# Reshaping an antibody Fv against a bacterial response regulator

The starting design was an antibody Fv with no settled place on its target, a response regulator transcription factor from Pseudomonadota. The two could not be modelled together with any certainty. Every structure and binding outcome described here was predicted by computation, and none was measured.

Target sequence, possibly a single domain of the protein: MQGDTGPAETGAHEEAPSLLSPREKEVLALITKGFTTVEVARMLDLSHFTVRTFVRRIYSKLEVTSKAEAIYEARTLGLLNS

Starting design: VH: EVQLQQSGPVLVKPGASVKISCKASGYDFDLDSVHWVRQSNGKSLEWIGRIIPVFDLISYKHNFKDKASLTVDKSSSTAYMELHSLTSEDSAVYYCARGYFAYWGQGTTLTVSS VL: QAVVTQESALTTSPGETVTLTCRSSTGADFAGITINWVQEKPDHLFTGLIAGISNRFPGVPARFSGSLIGDKAALTITGAQTEDEAIYFCALDFDTILVFGGGTKLTVL

Here is the predicted structure of the unmutated complex.
Amino acid sequence: MQGDTGPAETGAHEEAPSLLSPREKEVLALITKGFTTVEVARMLDLSHFTVRTFVRRIYSKLEVTSKAEAIYEARTLGLLNS
Amino acid sequence: EVQLQQSGPVLVKPGASVKISCKASGYDFDLDSVHWVRQSNGKSLEWIGRIIPVFDLISYKHNFKDKASLTVDKSSSTAYMELHSLTSEDSAVYYCARGYFAYWGQGTTLTVSS
Amino acid sequence: QAVVTQESALTTSPGETVTLTCRSSTGADFAGITINWVQEKPDHLFTGLIAGISNRFPGVPARFSGSLIGDKAALTITGAQTEDEAIYFCALDFDTILVFGGGTKLTVL
Repeated sequence: MQGDTGPAETGAHEEAPSLLSPREKEVLALITKGFTTVEVARMLDLSHFTVRTFVRRIYSKLEVTSKAEAIYEARTLGLLNS
Repeated sequence: EVQLQQSGPVLVKPGASVKISCKASGYDFDLDSVHWVRQSNGKSLEWIGRIIPVFDLISYKHNFKDKASLTVDKSSSTAYMELHSLTSEDSAVYYCARGYFAYWGQGTTLTVSS
Repeated sequence: QAVVTQESALTTSPGETVTLTCRSSTGADFAGITINWVQEKPDHLFTGLIAGISNRFPGVPARFSGSLIGDKAALTITGAQTEDEAIYFCALDFDTILVFGGGTKLTVL
């Protein structure tokens, strides 16, 4: 399947090695919709600390330093499909 | 008070589909996940999947991705799980649970009998 | 994939301290793994006890505590009560996939 990472899938589809893990993609999708890291934690059943750790990993993997850069880079790479 | 009220027991024949409802009250339904879990043989728990109502963000256990379809109706604070192509192996008690598994519905018994 | 292992049964007495454990087949790294503890009382009454490593939900008695012990998540009941006789499940979240342990039946005699 091409870079469509829309609805979360539990390992069913063949995917090219992804830059971001399934959880990282979920976190990115929610922060790009404008949710705070506290709200993301509540939605994903995670601690706030864990969400902040994922955000740092995402930014590192995308080689960006801001939310705006992260959104742009993720769309360019096809990581935000739904 | 937080409550998750599930639809009543269901008896169906193999091959049928069924839709189980889970009506939530006492919290902000949009911001919490809803999990679905089944208990077979009276003891084992299997996680089926989870939906986050605000964006219909769904995750399924691999073996359930073609068996279950999760949806929500935010206006009525109700989550739904539709189960497809039922076999006797799908007979179980099905539960919805709020995020972090803090609160659980009362369970819905599904019996698939020929 | 991952298997989550719990003791099948434990017996304790009122007033005693008992610890239930939860281990992942993939090892001890709980970084990025969410741990949940759930109690099932008779007639399929499920309630959450703890989320994360140690966060008790409101209304859960203080005798319940969560921790990490070596490569395991642990639920400790300090001063067990007869009403604590139940089945205790842990659930571990592996990168969006949750796996339940087999449950520990705790008998309080």

Binder residues carry H: for the heavy chain or L: for the light chain, and residues without a prefix belong to the target. Numbering runs sequentially along each chain. Each mutant was built from, and compared with, the baseline, meaning the best design up to that point.

## The binding loops

The first mutant carried H:D32Y in CDR-H1 and was dropped, being predicted to bind worse. The swap traded a small acid for a large aromatic ring. Neither version had a reliable position on the target, so no contact could explain the decline.

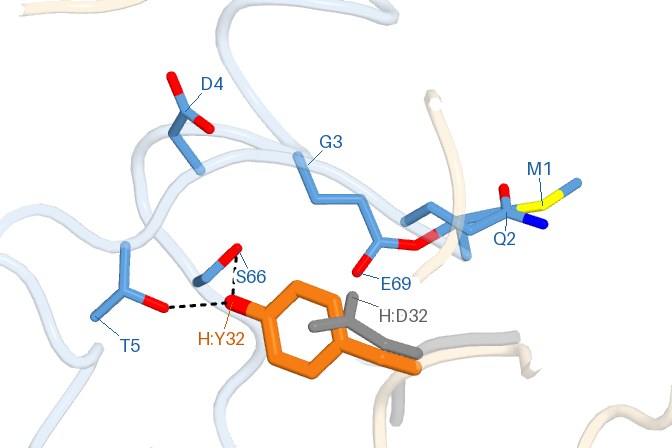
H:D32Y is shown near target Met1 to Thr5, Ser66 and Glu69, with the old binder laid onto the new pose, the old side chain gray, the new one orange and target residues blue. In every panel, a dashed line is a polar contact in that particular model; the text follows the consensus of the predictions, so the two can differ.

The next mutant combined H:S33A in CDR-H1, H:V54A and H:I58V in CDR-H2, and H:G99A in CDR-H3, and its predicted grip was looser than before. These swaps removed a hydroxyl, trimmed two hydrophobic side chains and added a methyl to a flexible glycine. The placement stayed uncertain, and no single swap could be blamed.

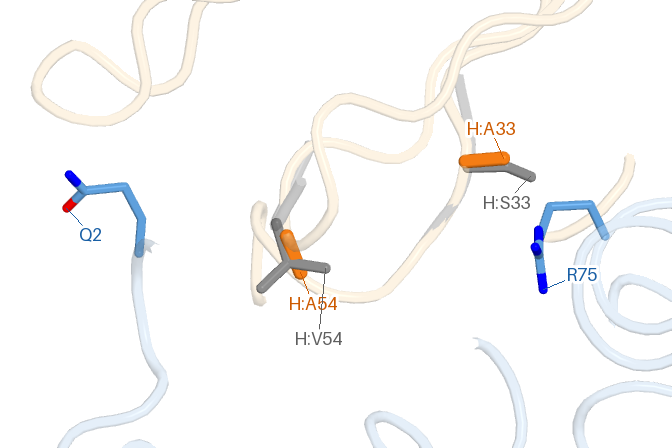
H:S33A and H:V54A are shown with target Gln2 and Arg75, the old binder laid onto the new pose.

Together, H:L31G, H:I52V, H:F55L and H:Y100K reduced predicted binding. They shrank hydrophobic residues in CDR-H1 and CDR-H2 and replaced a CDR-H3 aromatic with a positive charge. Again there was no trustworthy interface to interpret, and the starting design remained the baseline.

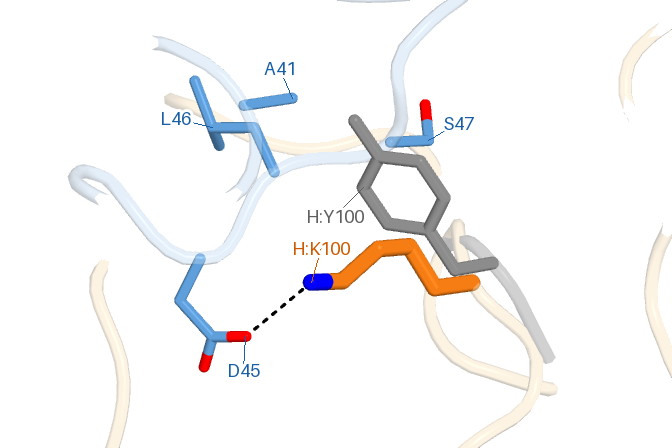
H:Y100K is shown with target Ala41, Asp45, Leu46 and Ser47, the old binder laid onto the new pose.

Introducing H:D32Y and H:I52V along with L:A31D and L:T34E raised predicted binding greatly, and this mutant became the baseline. A defined interface now appeared. H:Tyr32 rested against Arg42, while H:Val52 only grazed Met43 and Leu44. In CDR-L1, L:Asp31 formed a salt bridge with Arg57. L:Glu34 lay against Leu46 and Thr50, hydrogen bonding to Thr50 and the backbone of Ser47.

The new acids plausibly helped fix the orientation, since carboxylates pair well with arginines, hydroxyls and backbone amides. The credit nevertheless belonged to the group. H:D32Y alone had done harm, a reminder that a swap's value can depend on its company.

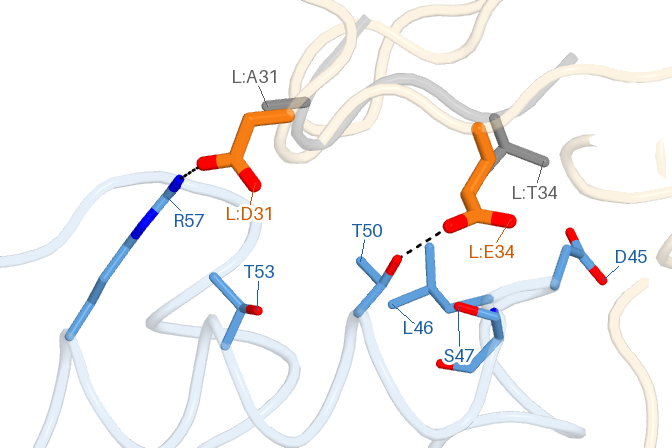
L:T34E and L:A31D are shown with target Leu46, Ser47, Thr50, Thr53 and Arg57.

## CDR-L3 and CDR-H3, facing Arg23 and Asp45

The L:D95E mutant was set aside as a weaker predicted binder. In CDR-L3, L:Asp95 had hydrogen bonded to Ser21 and the backbone of Arg23 while nestling against Pro22 and Arg23. Glutamate kept the Ser21 bond and still touched Arg23, but lost the backbone bond and the Pro22 contact. Aspartate often caps the exposed amides where a helix begins, and the extra methylene probably spoiled that geometry despite preserving the charge.

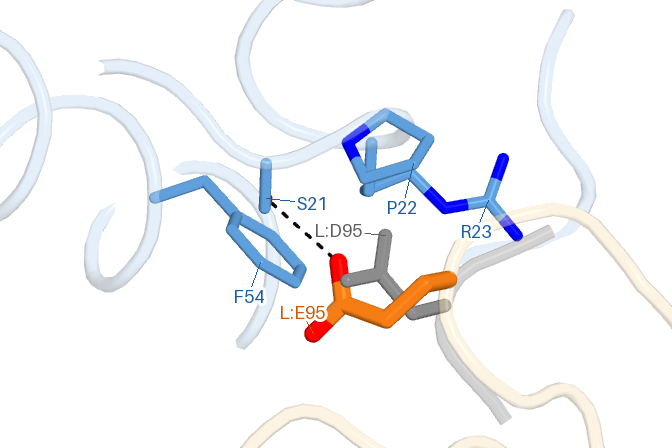
L:D95E is shown with target Ser21, Pro22, Arg23 and Phe54.

With L:T96Y, the modelled grip was far looser than the baseline's. L:Thr96 had fitted against Pro22, Arg23 and Glu26, whereas with tyrosine the binder could no longer be placed reliably. The ring was probably too bulky for a position so close to the helix.

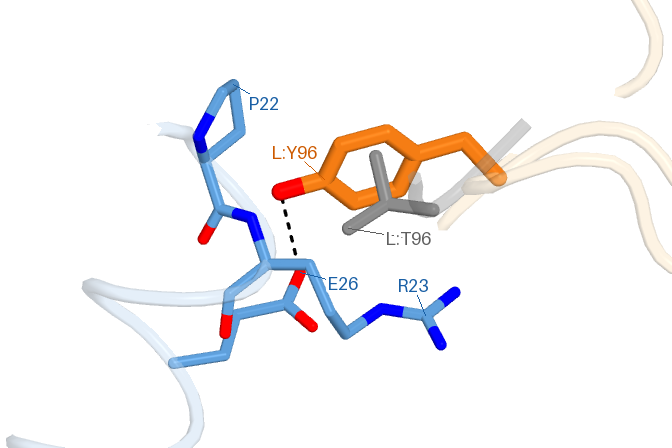
L:T96Y is shown with target Pro22, Arg23 and Glu26.

L:T96R also cut predicted binding sharply. Arginine touched the same residues as threonine, but neighboring L:Asp95 lost its hydrogen bond to Ser21 and its packing against Arg23. A positive charge beside Arg23 may have been unwelcome, although excess size was the explanation that fitted both tyrosine and arginine.

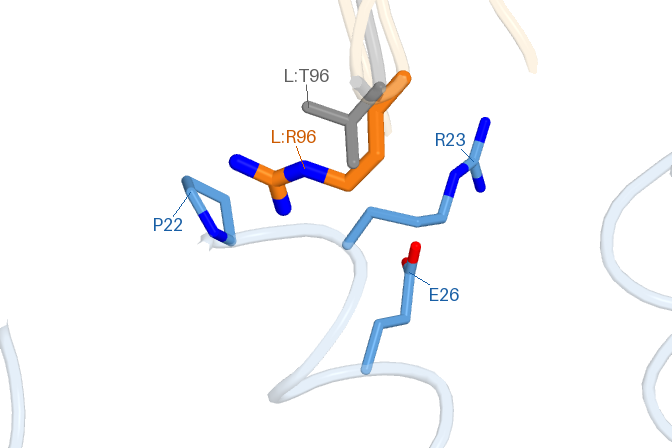
L:T96R is shown with target Pro22, Arg23 and Glu26.

Introducing H:Y100E in CDR-H3 lowered predicted binding. The tyrosine had lain against Arg42, Asp45 and Leu46 and hydrogen bonded to the backbones of Ala41 and Leu46. Glutamate retained only the contact with Asp45 and the bond to it from the binder's own backbone. Elsewhere, H:His35 lost its packing against Asp45, and L:Asp95 lost its Ser21 bond and Arg23 packing. This site seemed to need a broad ring with a polar tip, and an acid beside Asp45 probably added repulsion.

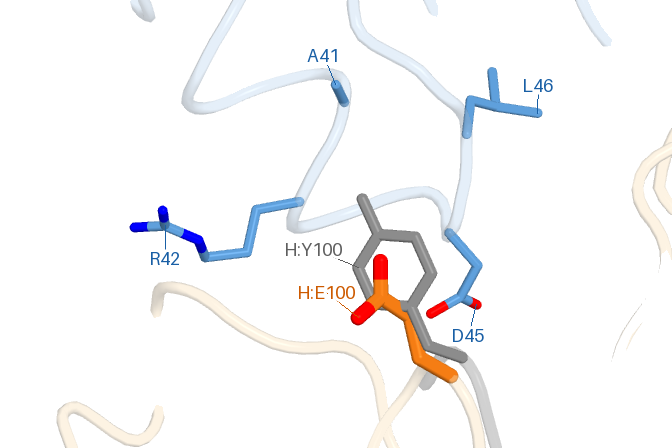
H:Y100E is shown with target Ala41, Arg42, Asp45 and Leu46.

The L:D95L mutant was discarded, with far worse predicted binding. Leucine resembles aspartate in shape, but its side chain cannot hydrogen bond to Ser21 or the Arg23 backbone, and the modelled complex lost its defined arrangement. Taken with the glutamate result, this suggested that the position needed both polarity and a short reach.

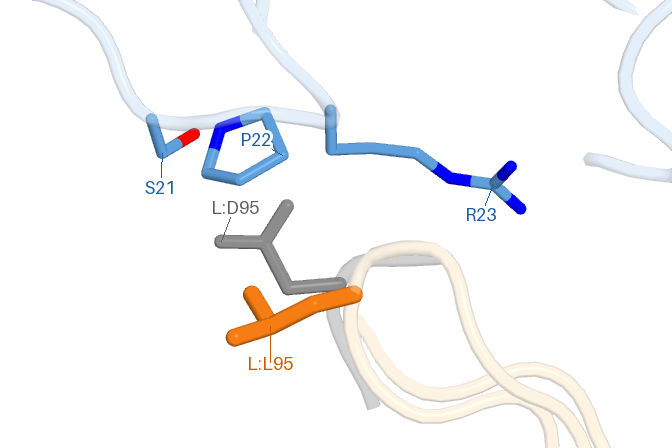
L:D95L is shown with target Ser21, Pro22 and Arg23.

The predicted grip of the H:S33T mutant was much looser than before. In CDR-H1, H:Ser33 had hydrogen bonded to Asp45. Threonine also offers a hydroxyl, yet no dependable placement survived the swap. Its extra methyl probably crowded a tight spot against the target's loop.

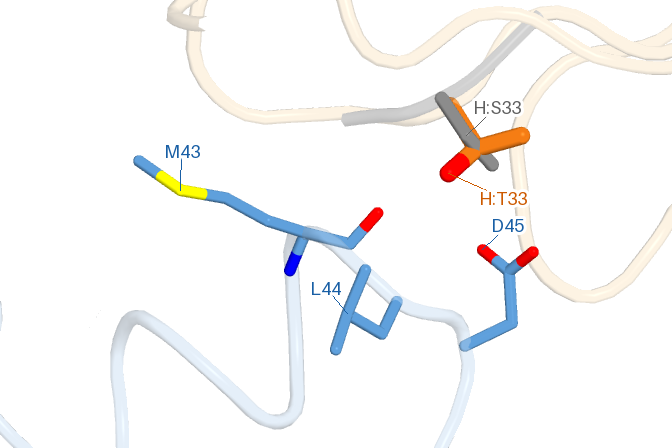
H:S33T is shown with target Met43, Leu44 and Asp45, the mutant laid onto the baseline's pose.

## The helical surfaces around Phe54 and Leu30

L:G32I in CDR-L1 boosted predicted binding and was carried forward. Glycine had only brushed Thr50 and Phe54, while isoleucine settled against Phe54 and Arg57. The salt bridge to Arg57 also passed from L:Asp31 to L:Asp29. The gain plausibly came from covering an aromatic ring and the arginine's hydrocarbon stem with a hydrophobic side chain, while an acid still met the charged tip.

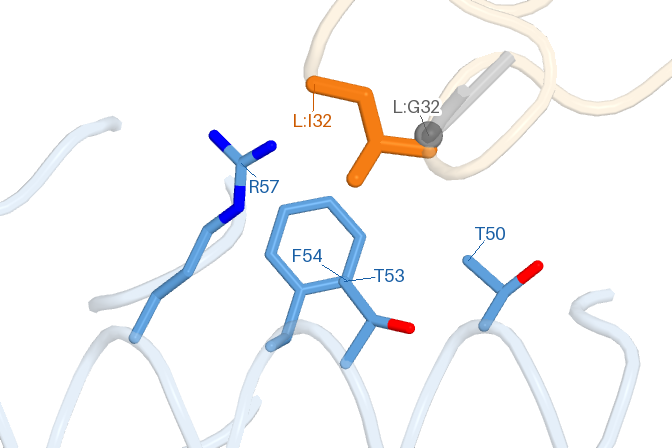
L:G32I is shown with target Thr50, Thr53, Phe54 and Arg57.

Introducing H:F55L in CDR-H2 raised predicted binding, and the mutant became the new baseline. Phenylalanine and leucine both lay against Ala29, Leu30 and Lys33, so the contacts did not explain the gain. The smaller side chain may simply have fitted the helix better. This swap had earlier been part of an unsuccessful combination, which had said little about its individual worth.

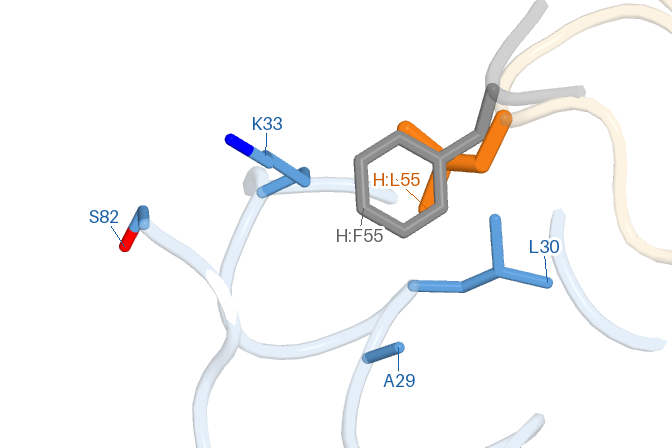
H:F55L is shown with target Ala29, Leu30, Lys33 and Ser82.

The L:F94L mutant was dropped because it was expected to bind worse. Neither residue at this CDR-L3 position touched the target consistently. However, L:Asp31 lost its contact with Phe49 and L:Asp95 its packing against Arg23, although L:Thr96 gained contact with Glu26. The phenylalanine may therefore have supported the light-chain loops from behind.

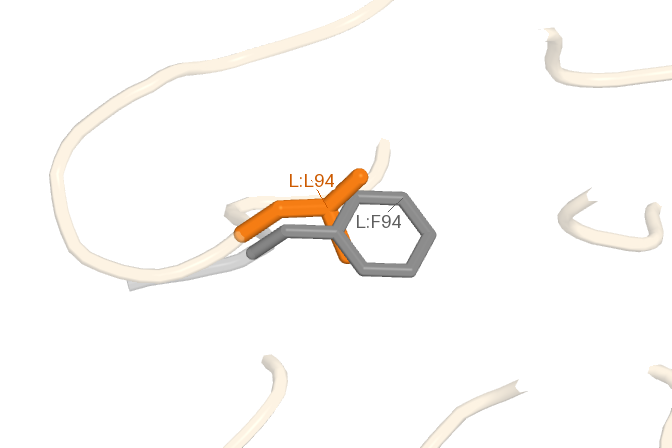
L:F94L is shown with no target residue close enough to draw.

With H:L57I in CDR-H2, the computed grip was about as tight as before. Both isomers rested against Glu26 and Leu30, and L:Thr96 picked up contact with Glu26. The site apparently accepted either branching pattern, and the baseline kept its leucine.

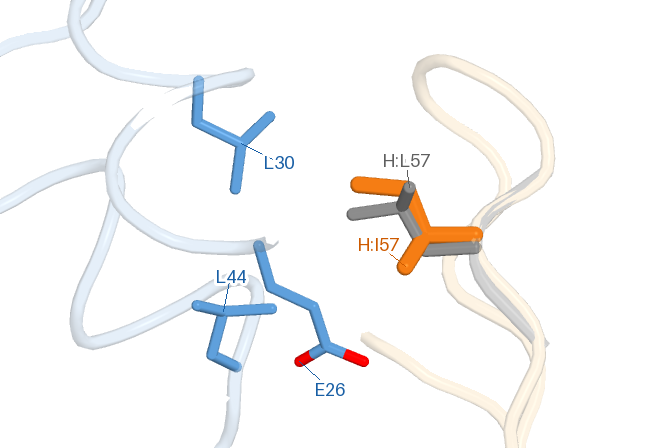
H:L57I is shown with target Glu26, Leu30 and Leu44.

## CDR-H1 beside Met43 and Asp45

H:S33N reduced predicted binding. Asparagine preserved serine's hydrogen bond to Asp45, pressed against that residue and added a bond to the Met43 backbone. Meanwhile CDR-H2 changed partners: H:Val52 moved from Met43 to Leu44, H:Leu55 exchanged Ala29 for Glu26, and H:Leu57 lost Glu26. As with threonine, a larger side chain seemed hard to accommodate, and the added bond did not make up for it.

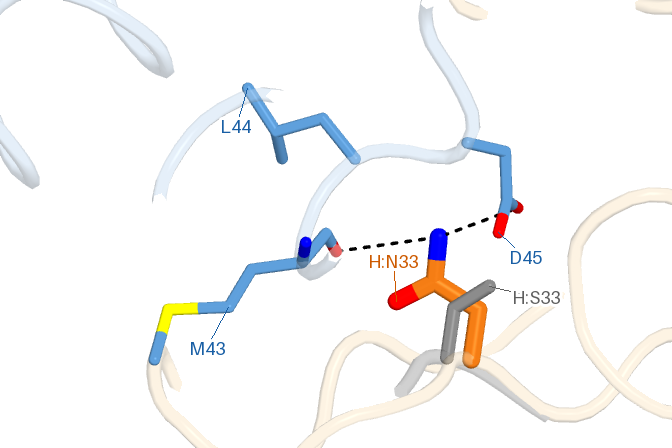
H:S33N is shown with target Met43, Leu44 and Asp45.

Introducing H:S33G left predicted binding essentially intact. Glycine gave up the hydrogen bond to Asp45 and only skimmed that residue and Met43. Across the single swaps here, smallness thus appeared to matter more than the hydroxyl. With no gain to show, serine stayed.

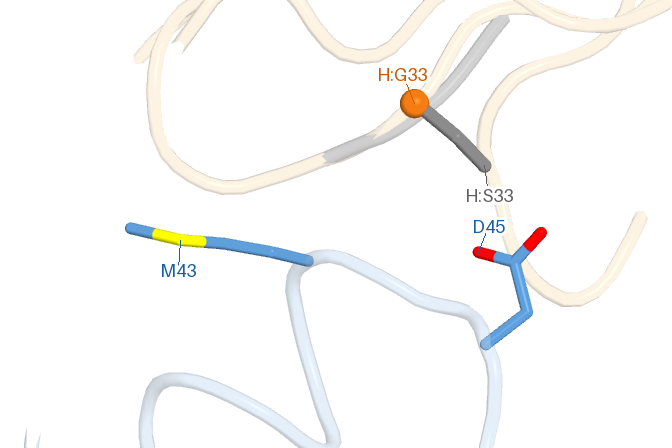
H:S33G is shown with target Met43 and Asp45.

The H:L31Y mutant brought neither gain nor loss in predicted binding and was not adopted. Leucine had made only glancing contact with Arg42 and Met43. Tyrosine leaned against Phe35 and Met43, but H:Val54 lost its own contact with Met43, so one interaction may merely have replaced another.

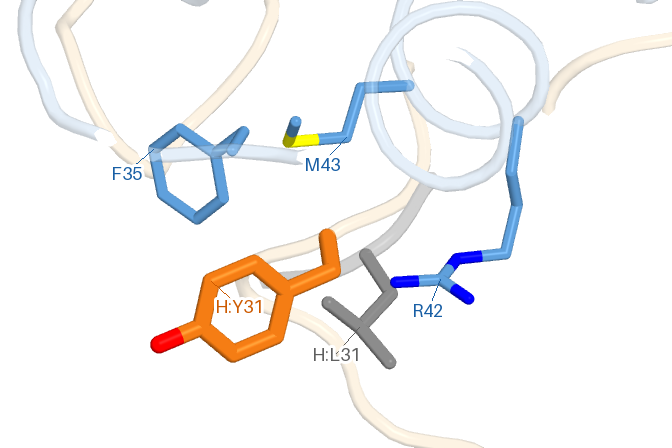
H:L31Y is shown with target Phe35, Arg42 and Met43.

The modelled grip of the H:D30T mutant was about the same as the baseline's, which stayed unchanged. Aspartate and threonine each only grazed Met43. The charge at this peripheral position apparently contributed little.

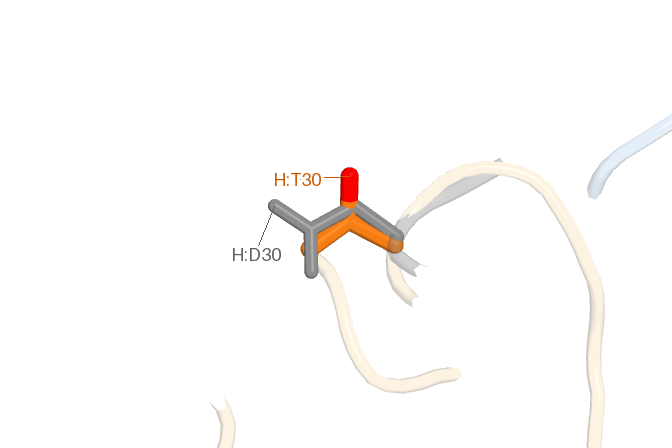
H:D30T is shown with no target residue close enough to draw.

## What the predictions favor on this target

The best design overall was the baseline established by H:F55L, which also carried H:D32Y, H:I52V, L:A31D, L:G32I and L:T34E. It had a confidently modelled interface and was predicted to bind far better than the starting design.

Final design: VH: EVQLQQSGPVLVKPGASVKISCKASGYDFDLYSVHWVRQSNGKSLEWIGRIVPVLDLISYKHNFKDKASLTVDKSSSTAYMELHSLTSEDSAVYYCARGYFAYWGQGTTLTVSS VL: QAVVTQESALTTSPGETVTLTCRSSTGADFDIIEINWVQEKPDHLFTGLIAGISNRFPGVPARFSGSLIGDKAALTITGAQTEDEAIYFCALDFDTILVFGGGTKLTVL

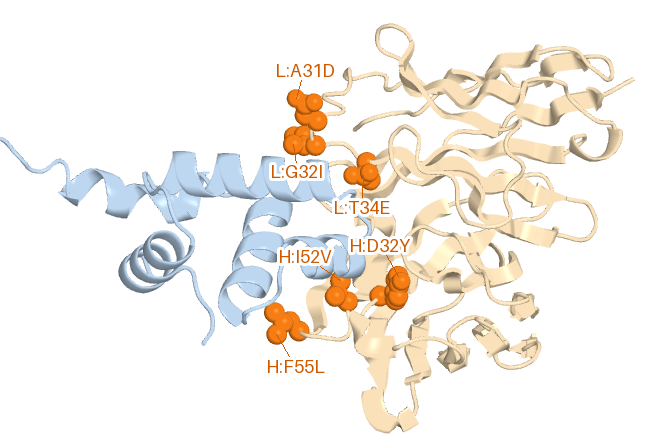
The whole final complex is shown with the target pale blue, the binder pale orange and the side chains that differ from the start as orange spheres.

At the helix beginning after Ser21, the predictions favored a short acid at L:95 and a compact residue at L:96, with phenylalanine retained at L:94. Salt bridges from L:Asp93 to Arg23 and from H:Arg50 to Glu26 accompanied these contacts, though neither binder residue was varied and H:Arg50 also lay near the like-charged Arg23.

Around the Asp45 loop, they favored tyrosine at H:100 and serine or glycine at H:33. In the final model, H:His35 also hydrogen bonded to Asp45, H:Tyr32 rested on Arg42, and H:Val52 and H:Val54 covered Met43. L:Glu34 engaged Ser47 and Thr50, though its contribution was never isolated.

On the helical faces, they favored aliphatic side chains: leucine at H:55 and leucine or isoleucine at H:57 against Leu30, and isoleucine at L:32 against Phe54, with a CDR-L1 acid meeting Arg57. H:30 and H:31 tolerated the swaps tried there.

The changes to avoid, by these predictions, were extra bulk at H:33 or L:96, a longer or nonpolar side chain at L:95, an acid at H:100, and trimming the ring at L:94.